Engineer: The target is UPF0102 protein HC341_14435 from Gammaproteobacteria.
Target sequence: MTDSSRRERGRTQEERARRYLEGQGLHLRERNFLARGGELDLIMDHGDTLVFVEVRFRADARHGGALASIGRGKQQRIIRAALAYLQQRRLDRPCRFDVVALDDDNLEWIRDAFQAD
Starting binder sequence: MKKKKKKKRISARDRLIFEKLLKLYAEIDKMYYIDGKISKETYEELIGIIDKKLLDLFKKTGQKTMARLLYKFFELEIKKQ

Structure prediction before any mutation:
């Protein structure tokens, strides 16, 4: 009847990532922060570090070469969204960008993923 | 310690400038990636100008974290001062 379950599936995969990361000692601050020109999927605390997590599902994760690889344009959009977040929330904390790549049965957490060289 | 760690006073004017520069990023991204109205060379030149202005603003206002984000991901060197 409706395709709303597809949108719920995307939210479910973000929730998988959140649950996994909380089990690893991270704590959720916000999700789905929207800024002009970019968005942040999960924003979490890991000790004193603010962690911006990009959640990639399935085809994107598999087709990205190394599973953590995100194109430069997308990285720039995420960084700009993070700048907007930091300014809007008046935060000045160490920051890190992580990726959680999900396929059908697997989850890979890649820390500090934007400079995988 | 009597200090309010990392206390920064960003003026309303500086915050407005920051917000305007972020809006310019979004408009330039749209012009290049969506509209195709500018070349890659022009895109990179405009982005570089905005990056530099944001870096100067962050240094002026003591926003070290934001400054580091910029140079980490755009190959800006701390030593270029």
């Amino acid at each position: 009847m409706t395709d709303s379950s597809r949108r719920e599936r995307g939210r479910t995969q973000e929730e998988r990532a959140r649950r996994y990361l909380e089990g690893q000692g991270l704590h959720l601050r916000e999700r789905n922060f929207l800024a002009r020109g970019g968005e942040l999927d999960l924003i979490m605390d890991h000790g004193d570090t603010l962690v911006f997590v990009e959640v990639r599902f399935r085809a994107d994760a598999r087709h990205g070469g190394a599973l953590a690889s995100i194109g430069r344009g997308k990285q720039q959009r995420i960084i700009r969204a993070a700048l907007a977040y930091l300014q809007q929330r008046r935060l000045d904390r160490p920051c890190r960008f992580d990726v959680v790549a999900l396929d059908d049965d697997n989850l890979e957490w890649i820390r500090d993923a934007f400079q995988a060289d | 310690m009597k200090k309010k760690k990392k206390k920064k006073r960003i003026s309303a004017r500086d915050r407005l400038i920051f917000e305007k520069l972020l809006k310019l990023y979004a408009e330039i991204d749209k012009m290049y990636y969506i509209d195709g109205k500018i070349s890659k060379e022009t895109y990179e030149e405009l982005i570089g100008i905005i990056d530099k202005k944001l870096l100067d603003l962050f240094k002026k206002t003591g926003q070290k974290t934001m400054a580091r984000l910029l140079y980490k991901f755009f190959e800006l060197e701390i030593k270029k001062q």

Analyst: Every statement here about structure or binding is a computed inference; none of it was observed in an experiment.

Engineer: Start with L22G. Leu22 is in the binder's first helix, against the target's Ala84. Might the L22G mutant be expected to bind the target more poorly?

Analyst: Yes, much poorer binding is expected, so the starting design remains the current lead. The model finds no trustworthy placement for this mutant, leaving Gly22's contacts unknown. Glycine has no side chain to fill the space leucine occupied and tends to loosen a helix, which probably contributes.

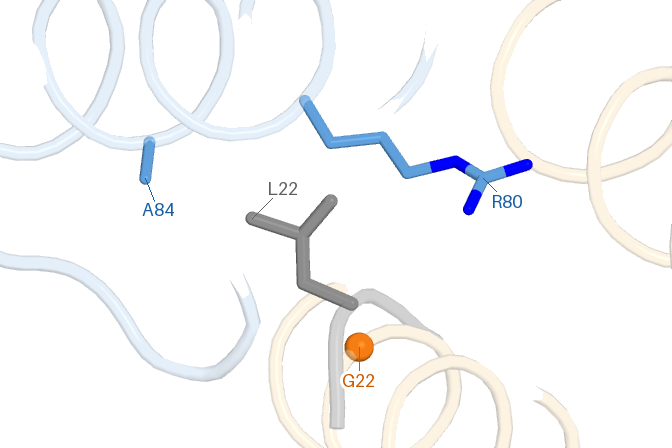
L22G, with the old side chain in gray, the new residue in orange and the target's Arg80 and Ala84 in blue; the mutant is laid onto the earlier design's pose. Only one of the repeated predictions is pictured each time, with dashes for its possible hydrogen bonds; the discussion ignores those that don't recur across predictions.

Engineer: Next, G62L/F74Y. The binder's Gly62, in the loop before helix 3, only grazes the target's Asp92, while Phe74 in helix 3 lies against the target's Gln76. Is G62L/F74Y expected to increase the affinity of the binder for the target?

Analyst: No; a decrease is expected, and the current lead stays. No reliable pose emerges, so the new contacts can't be read. The two substitutions came together, and nothing here says which one does the harm.

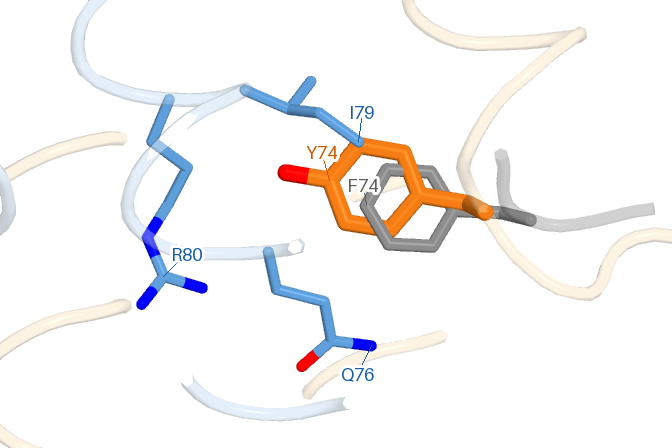
F74Y, shown with the target's Gln76, Ile79 and Arg80.

Engineer: Take F18W/K72H. Phe18, in helix 1, rests on the target's Leu83, Ala84 and Gln87. Lys72, in helix 3, forms a salt bridge with the target's Asp112. If you can, please tell me: with this mutant, does the binder become less sticky toward the target?

Analyst: Yes, less sticky by prediction, and the current lead is unchanged. The modelled position is too uncertain to interpret. Tryptophan is bulkier than phenylalanine, and histidine carries less positive charge than lysine, so either substitution could be costly; the pair can't be separated.

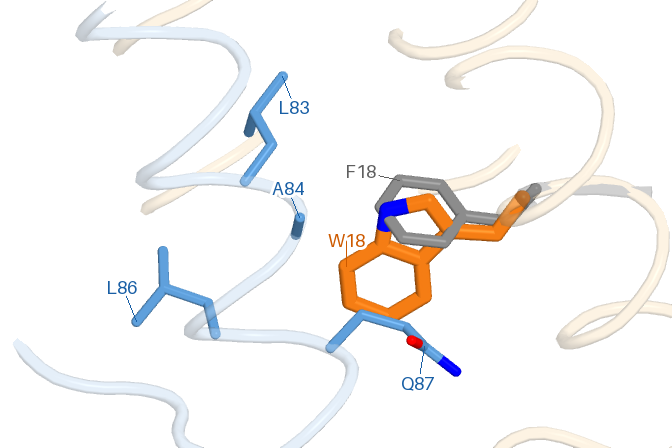
F18W, laid onto the earlier design's pose, with the target's Leu83, Ala84, Leu86 and Gln87.

Engineer: What about F18Y/Y25E? Phe18 has the contacts just described, and Tyr25, also in helix 1, sits against the target's Arg80. Might this mutant be expected to bind more poorly?

Analyst: Yes, poorer binding is expected, and the current lead holds. Again the model commits to no clear pose. A glutamate could in principle attract Arg80, yet the pair is still predicted to lose, and the contacts don't explain why.

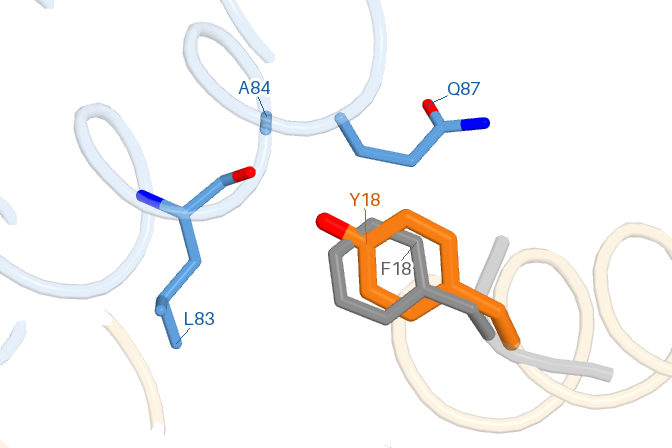
F18Y, laid onto the earlier design's pose, with the target's Leu83, Ala84 and Gln87.

Engineer: Now F58M alone. Phe58, in helix 2, lies against the target's Leu83. Is F58M expected to increase the binder's affinity?

Analyst: No; a decrease is expected, so the current lead stays in place. The mutant's pose is unreliable, and Met58's contacts are unknown. Methionine is also greasy, but it is flexible and lacks the aromatic ring, which may be what is missed beside Leu83.

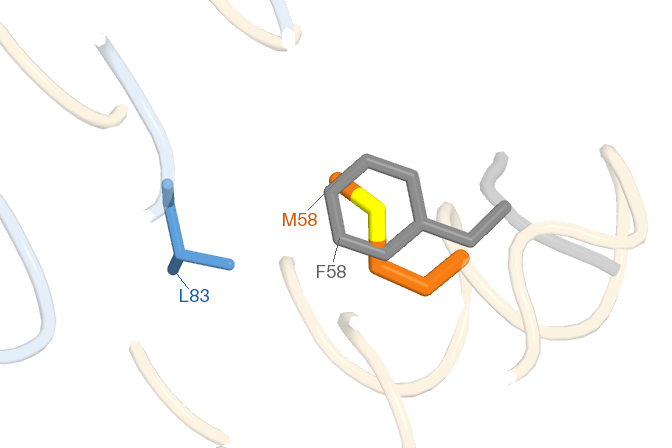
F58M, shown with the target's Leu83.

Engineer: Consider K6I/A26K. Lys6, in the loop near the binder's start, has no lasting contact with the target. Ala26, in helix 1, touches the target's Arg36. Does the binder become less sticky with these two substitutions?

Analyst: Yes, less sticky is the prediction, and the current lead carries on. No dependable pose is available. A26K places a positive charge near Arg36, so repulsion is a plausible cost, though K6I came along and its share is unknown.

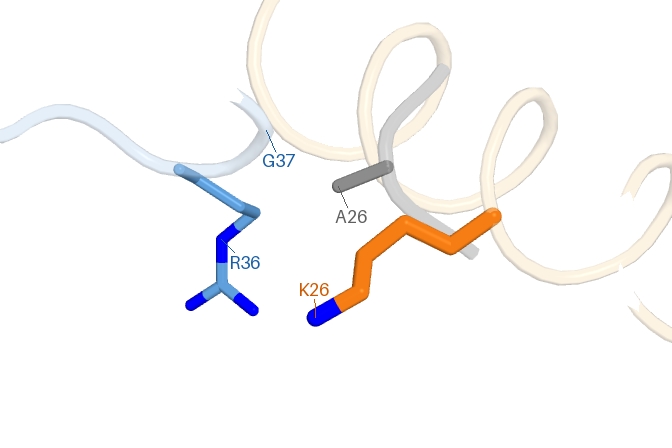
A26K, shown with the target's Arg36 and Gly37.

Engineer: Then R15Y/D29Q, both in helix 1. Arg15 sits near the target's Arg90, a like charge, and Asp29 forms a salt bridge with the target's Arg80. Might this mutant be expected to bind more poorly?

Analyst: Yes, poorer binding is expected, and the current lead is kept. The interface can't be modelled with confidence. D29Q removes the negative charge that paired with Arg80, a likely loss, but the effect of R15Y can't be told apart from it.

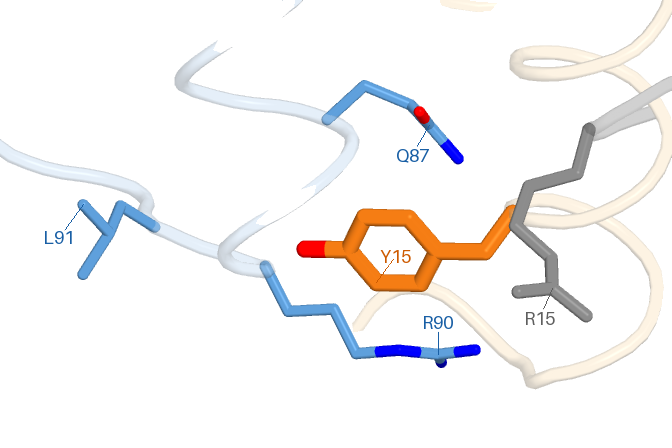
R15Y, shown with the target's Gln87, Arg90 and Leu91.

Engineer: Try K72S by itself, at the helix 3 lysine that pairs with the target's Asp112. Is it expected to increase affinity?

Analyst: No; a large decrease is expected, and the current lead stands. The mutant has no well-defined pose. Serine is short and uncharged, so it cannot replace the salt bridge to Asp112, which probably accounts for part of the loss.

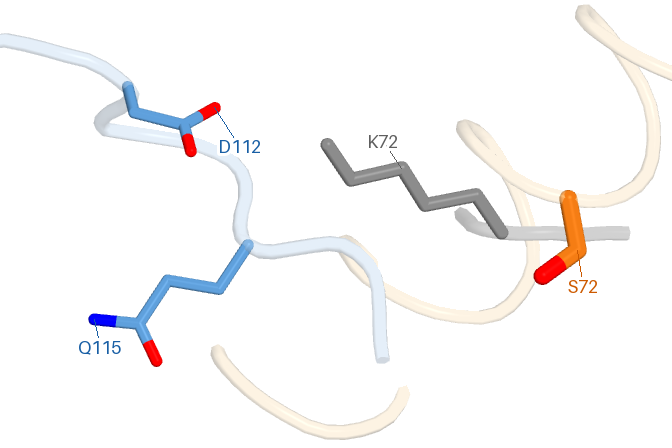
K72S, shown with the target's Asp112 and Gln115.

Engineer: Next is Y25F/F73M. Tyr25 sits against the target's Arg80, and Phe73, in helix 3, against the target's Ile79. Is the binder less sticky with this mutant?

Analyst: No, about equally sticky by prediction, so the current lead is not replaced. Phe25 stays against Arg80, and Met73 now reaches the target's Gln76, Ile79 and Arg80. The binder's Asp51 gains a salt bridge with Arg80 while Asp29 loses its own, and Phe18 leaves Leu83. These gains and losses may roughly cancel.

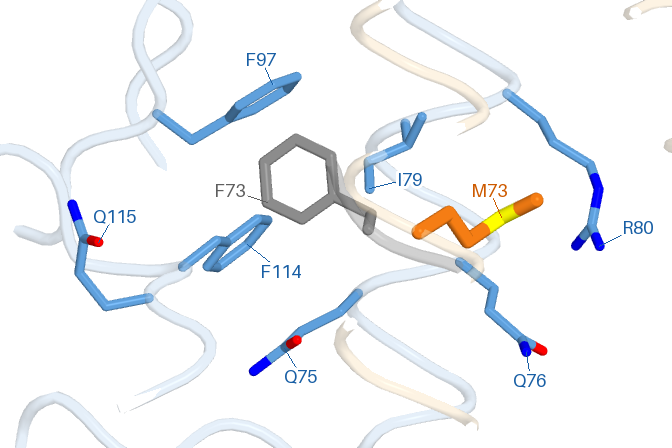
F73M, shown with the target's Gln75, Gln76, Ile79, Arg80, Phe97, Phe114 and Gln115.

Engineer: Now F18Y/F73L/K79L/K80D. Phe18 touches the target's Leu83, Ala84 and Gln87; Phe73 touches Ile79; Lys79 and Lys80, near the end of helix 3, have no steady target contact. Might this mutant be expected to bind more poorly?

Analyst: No; it should bind better, and it becomes the current lead. The predicted pose shifts. Tyr18 keeps only Gln87, Leu73 covers the target's Gln76, Ile79 and Arg80, Leu79 meets the target's Arg72, and Asp80 lightly touches Arg72 and Gln76. Elsewhere, Tyr25 moves from Arg80 to Arg36, and Lys72 now rests on Ile79. Replacing two lysines near Arg72 likely eases repulsion, but the four substitutions share the credit.

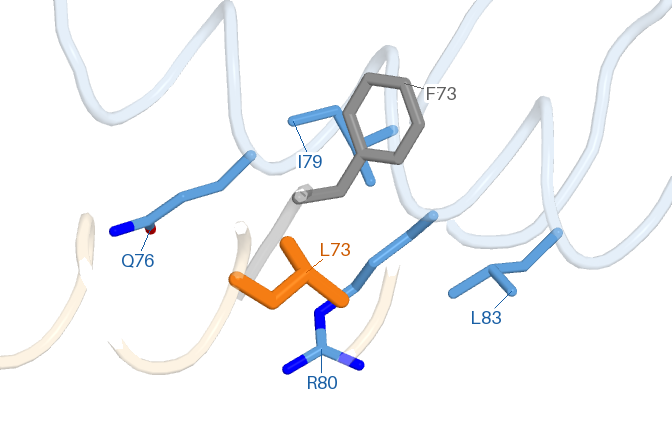
F73L, with the old binder laid onto the new pose and the target's Gln76, Ile79, Arg80 and Leu83.

Engineer: From there, Y18H/Q63E. Tyr18 lies against the target's Gln87, and Gln63, in the loop before helix 3, brushes the target's Asp92. Is an increase in affinity expected?

Analyst: Yes, an increase is expected, and this mutant is the new current lead. His18 still lies against Gln87 and adds a hydrogen bond to it, while Glu63 makes the same slight contact with Asp92. The polar match at Gln87 may help. Glu63 sits near a like charge, so its part is unclear.

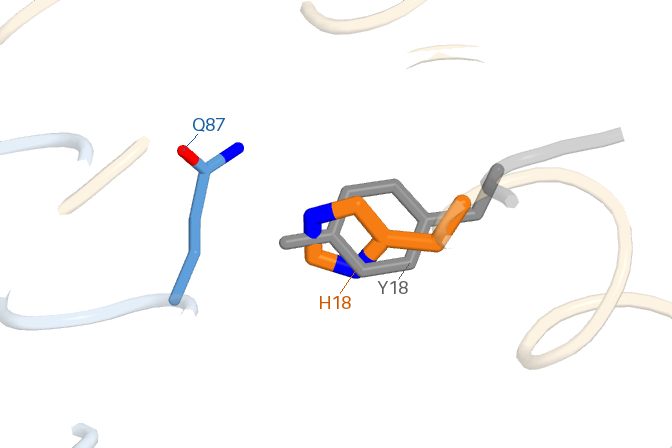
Y18H, shown with the target's Gln87.

Engineer: Revisit R15Y, this time alone. Arg15 lies against the target's Arg90 despite the like charge. Does the binder become less sticky?

Analyst: Yes, far less sticky by prediction, so the current lead remains. Tyr15 hydrogen-bonds to Arg90 and still lies against it, and the binder's Lys8 gains a salt bridge with the target's Asp92. Against that, Asp29 loses its salt bridge with the target's Arg36. The local contacts look favorable, so they don't explain a drop this large.

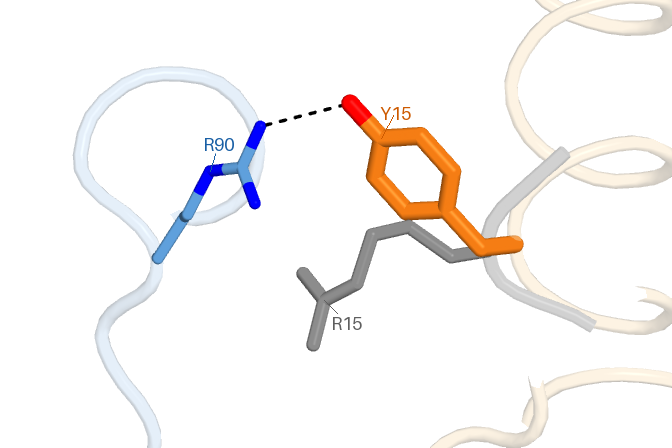
R15Y, shown with the target's Arg90.

Engineer: And R15Y/H18Y/D51N/F58L? Arg15 lies against the target's Arg90, His18 hydrogen-bonds to Gln87, Asp51 in helix 2 forms a salt bridge with Arg80, and Phe58 grazes Leu83 and Gln87. Might it be expected to bind more poorly?

Analyst: Yes, much poorer binding is expected, and the current lead is retained. The model can't place this mutant confidently. R15Y alone was already predicted to be costly, and D51N gives up the charge facing Arg80; how much the other substitutions add is unknown.

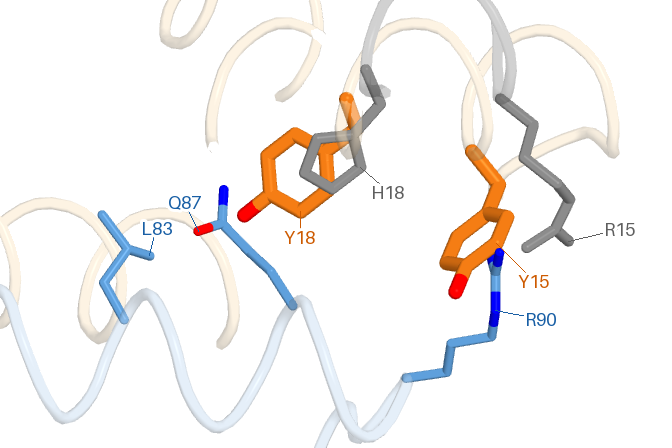
R15Y and H18Y, laid onto the earlier design's pose, with the target's Leu83, Gln87 and Arg90.

Engineer: Next, K7R/L76N. Lys7, in the loop near the start, has no steady target contact, and the binder's Leu76, in helix 3, covers the target's Arg72, Gln75 and Gln76. Is affinity expected to increase?

Analyst: No; a large decrease is expected, and the current lead stays. Arg7 still finds no steady contact. Asn76 touches Arg72 and Gln76 and hydrogen-bonds to Gln75, while the binder's Thr65 loses Cys95. Asparagine is smaller and more polar than leucine, so lost greasy coverage is a reasonable suspect, though K7R is not excluded.

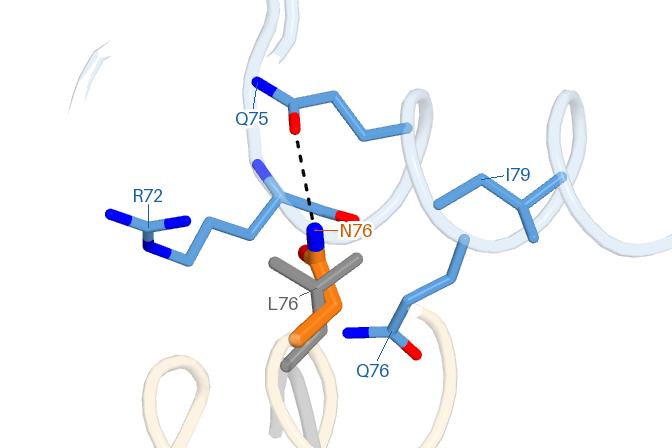
L76N, shown with the target's Arg72, Gln75, Gln76 and Ile79.

Engineer: How about E19S/L73F? Glu19, in helix 1, forms a salt bridge with the target's Arg90, and Leu73 covers the target's Gln76, Ile79 and Arg80. Is this binder less sticky?

Analyst: Yes, much less sticky by prediction, leaving the current lead in place. There is no pose worth reading. E19S removes the charge that paired with Arg90, and L73F adds bulk at a close contact; either or both may matter.

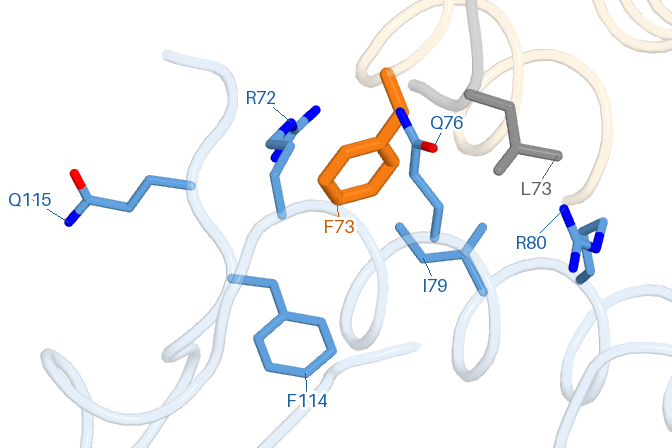
L73F, shown with the target's Arg72, Gln76, Ile79, Arg80, Phe114 and Gln115.

Engineer: Consider L69M/E77K, both in helix 3. Leu69 touches the target's Ile79, Leu83, Cys95 and Phe97, and Glu77 forms a salt bridge with the target's Arg80. Might poorer binding be expected?

Analyst: No; binding should be similar, and the current lead is not replaced. Met69 keeps those contacts and adds the target's Ala82 and Leu86. Lys77 gives up the salt bridge and only skims Gln76. Methionine's wider greasy contact may offset the lost charge pair.

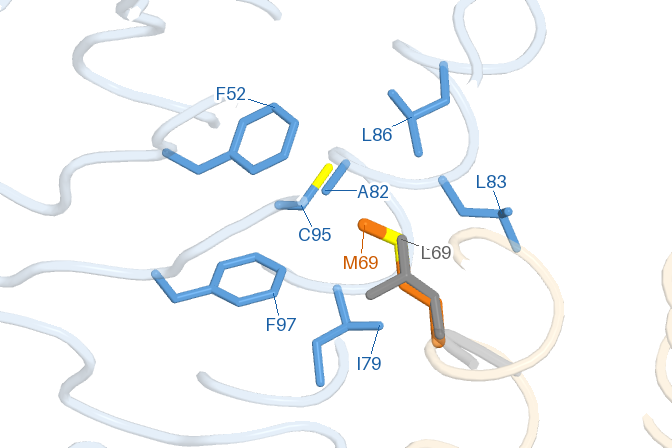
L69M, shown with the target's Phe52, Ile79, Ala82, Leu83, Leu86, Cys95 and Phe97.

Engineer: Then R15W/K72E/E75K/L76Q. Arg15 sits by the target's Arg90. Lys72 lies on Ile79 and hydrogen-bonds to the backbone of Phe114. Glu75 has no steady contact, and the binder's Leu76 covers the target's Arg72, Gln75 and Gln76. Is an increase expected?

Analyst: No; a large decrease is expected, and the current lead continues. No pose can be trusted. Three of the four substitutions alter residues that touch the target, including greasy Leu76 becoming polar, but the blame can't be divided.

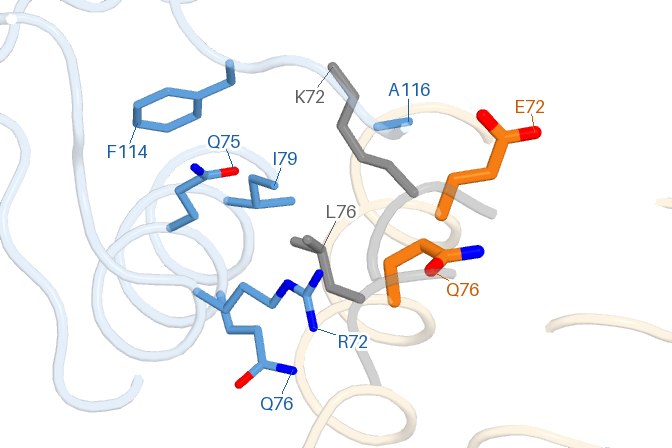
L76Q and K72E, laid onto the earlier design's pose, with the target's Arg72, Gln75, Gln76, Ile79, Phe114 and Ala116.

Engineer: Now L79R alone. Leu79 lies against the target's Arg72, and its backbone hydrogen-bonds to that residue. Does the binder become less sticky?

Analyst: Yes, far less sticky by prediction, and the current lead survives. Arg79 still touches Arg72, but as a like charge. Lys72 gains the target's Ala116, while Asp29 loses its salt bridge with Arg36. Repulsion between the two arginines is the likely problem.

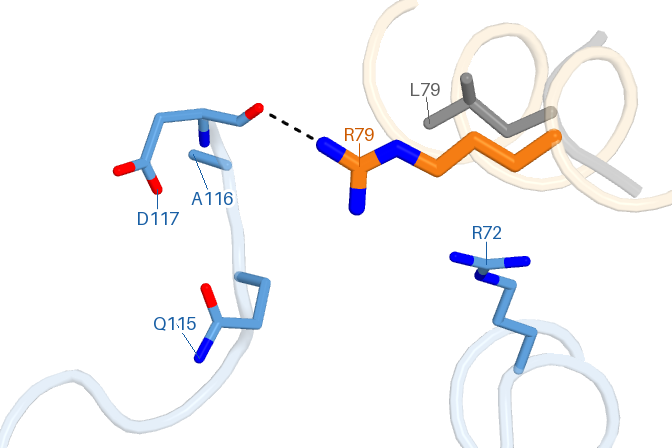
L79R, shown with the target's Arg72, Gln115, Ala116 and Asp117.

Engineer: Take T65Y. Thr65, at the start of helix 3, touches the target's Arg93 and Cys95 and hydrogen-bonds to the backbone of Arg93. Might the T65Y mutant be expected to bind more poorly?

Analyst: No; it should bind better, and it becomes the current lead. Tyr65 spreads over the target's Asp92, Arg93 and Pro94, and its backbone hydrogen-bonds to Asp92, as do those of Lys64 and Met66. Leu69 also gains Leu86, while Glu19's salt bridge with Arg90 and Leu22's contact with Gln87 are lost. Tyrosine's larger aromatic surface probably suits this loop better than small threonine.

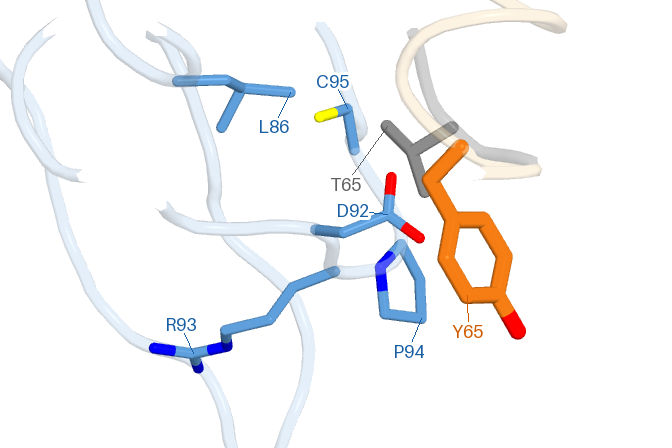
T65Y, shown with the target's Leu86, Asp92, Arg93, Pro94 and Cys95.

Engineer: Where does that leave the design?

Analyst: This mutant is the overall best, predicted to bind far better than the start. It carries F18H, Q63E, T65Y, F73L, K79L and K80D.
Final binder sequence: MKKKKKKKRISARDRLIHEKLLKLYAEIDKMYYIDGKISKETYEELIGIIDKKLLDLFKKTGEKYMARLLYKLFELEILDQ

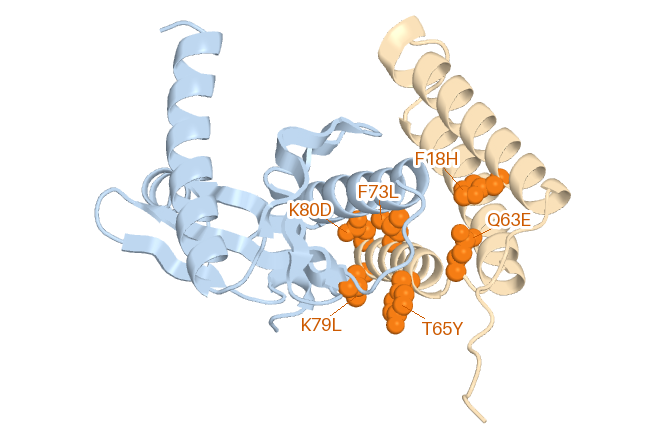
The whole final complex, with the target in pale blue, the binder in pale orange, and the side chains that differ from the start as orange spheres.

Engineer: So what does this target want from a binder?

Analyst: The predictions favor a greasy helix 3 laid across the target's Ile79, Leu83, Leu86, Cys95 and Phe97. Binder residues Met66, Leu69 and Leu70 supply much of that, with Phe58 from helix 2 beside Leu83. At 58, methionine alone is predicted to be worse. At 69, methionine looks tolerable, though it was tried only alongside E77K.

Further along helix 3, leucine is favored at 73, 76 and 79. At 79 the case against arginine is clear, because L79R was tried alone. At 76, asparagine and glutamine both appeared in much weaker mutants, but always with other substitutions. At 73, methionine came out level with the original phenylalanine, and leucine arrived in a better group, so a flexible, medium-sized side chain seems to suit.

At 65, a large aromatic is favored against the loop of Asp92, Arg93 and Pro94; T65Y earned that alone. At 18, histidine facing Gln87 looks promising, though never isolated.

Charge needs care. The target offers Arg36, Arg72, Arg80 and Arg90, so acidic residues such as Asp29 and Asp51 are worth keeping, and new positive charges near Arg36 or Arg72 are best avoided. Arg15 is the exception: it sits by Arg90, yet replacing it with tyrosine alone is predicted to be very costly, for reasons the contacts don't show. Lys72 should also stay, since serine alone was much worse in the starting design. Glycine at 22 is another change to avoid.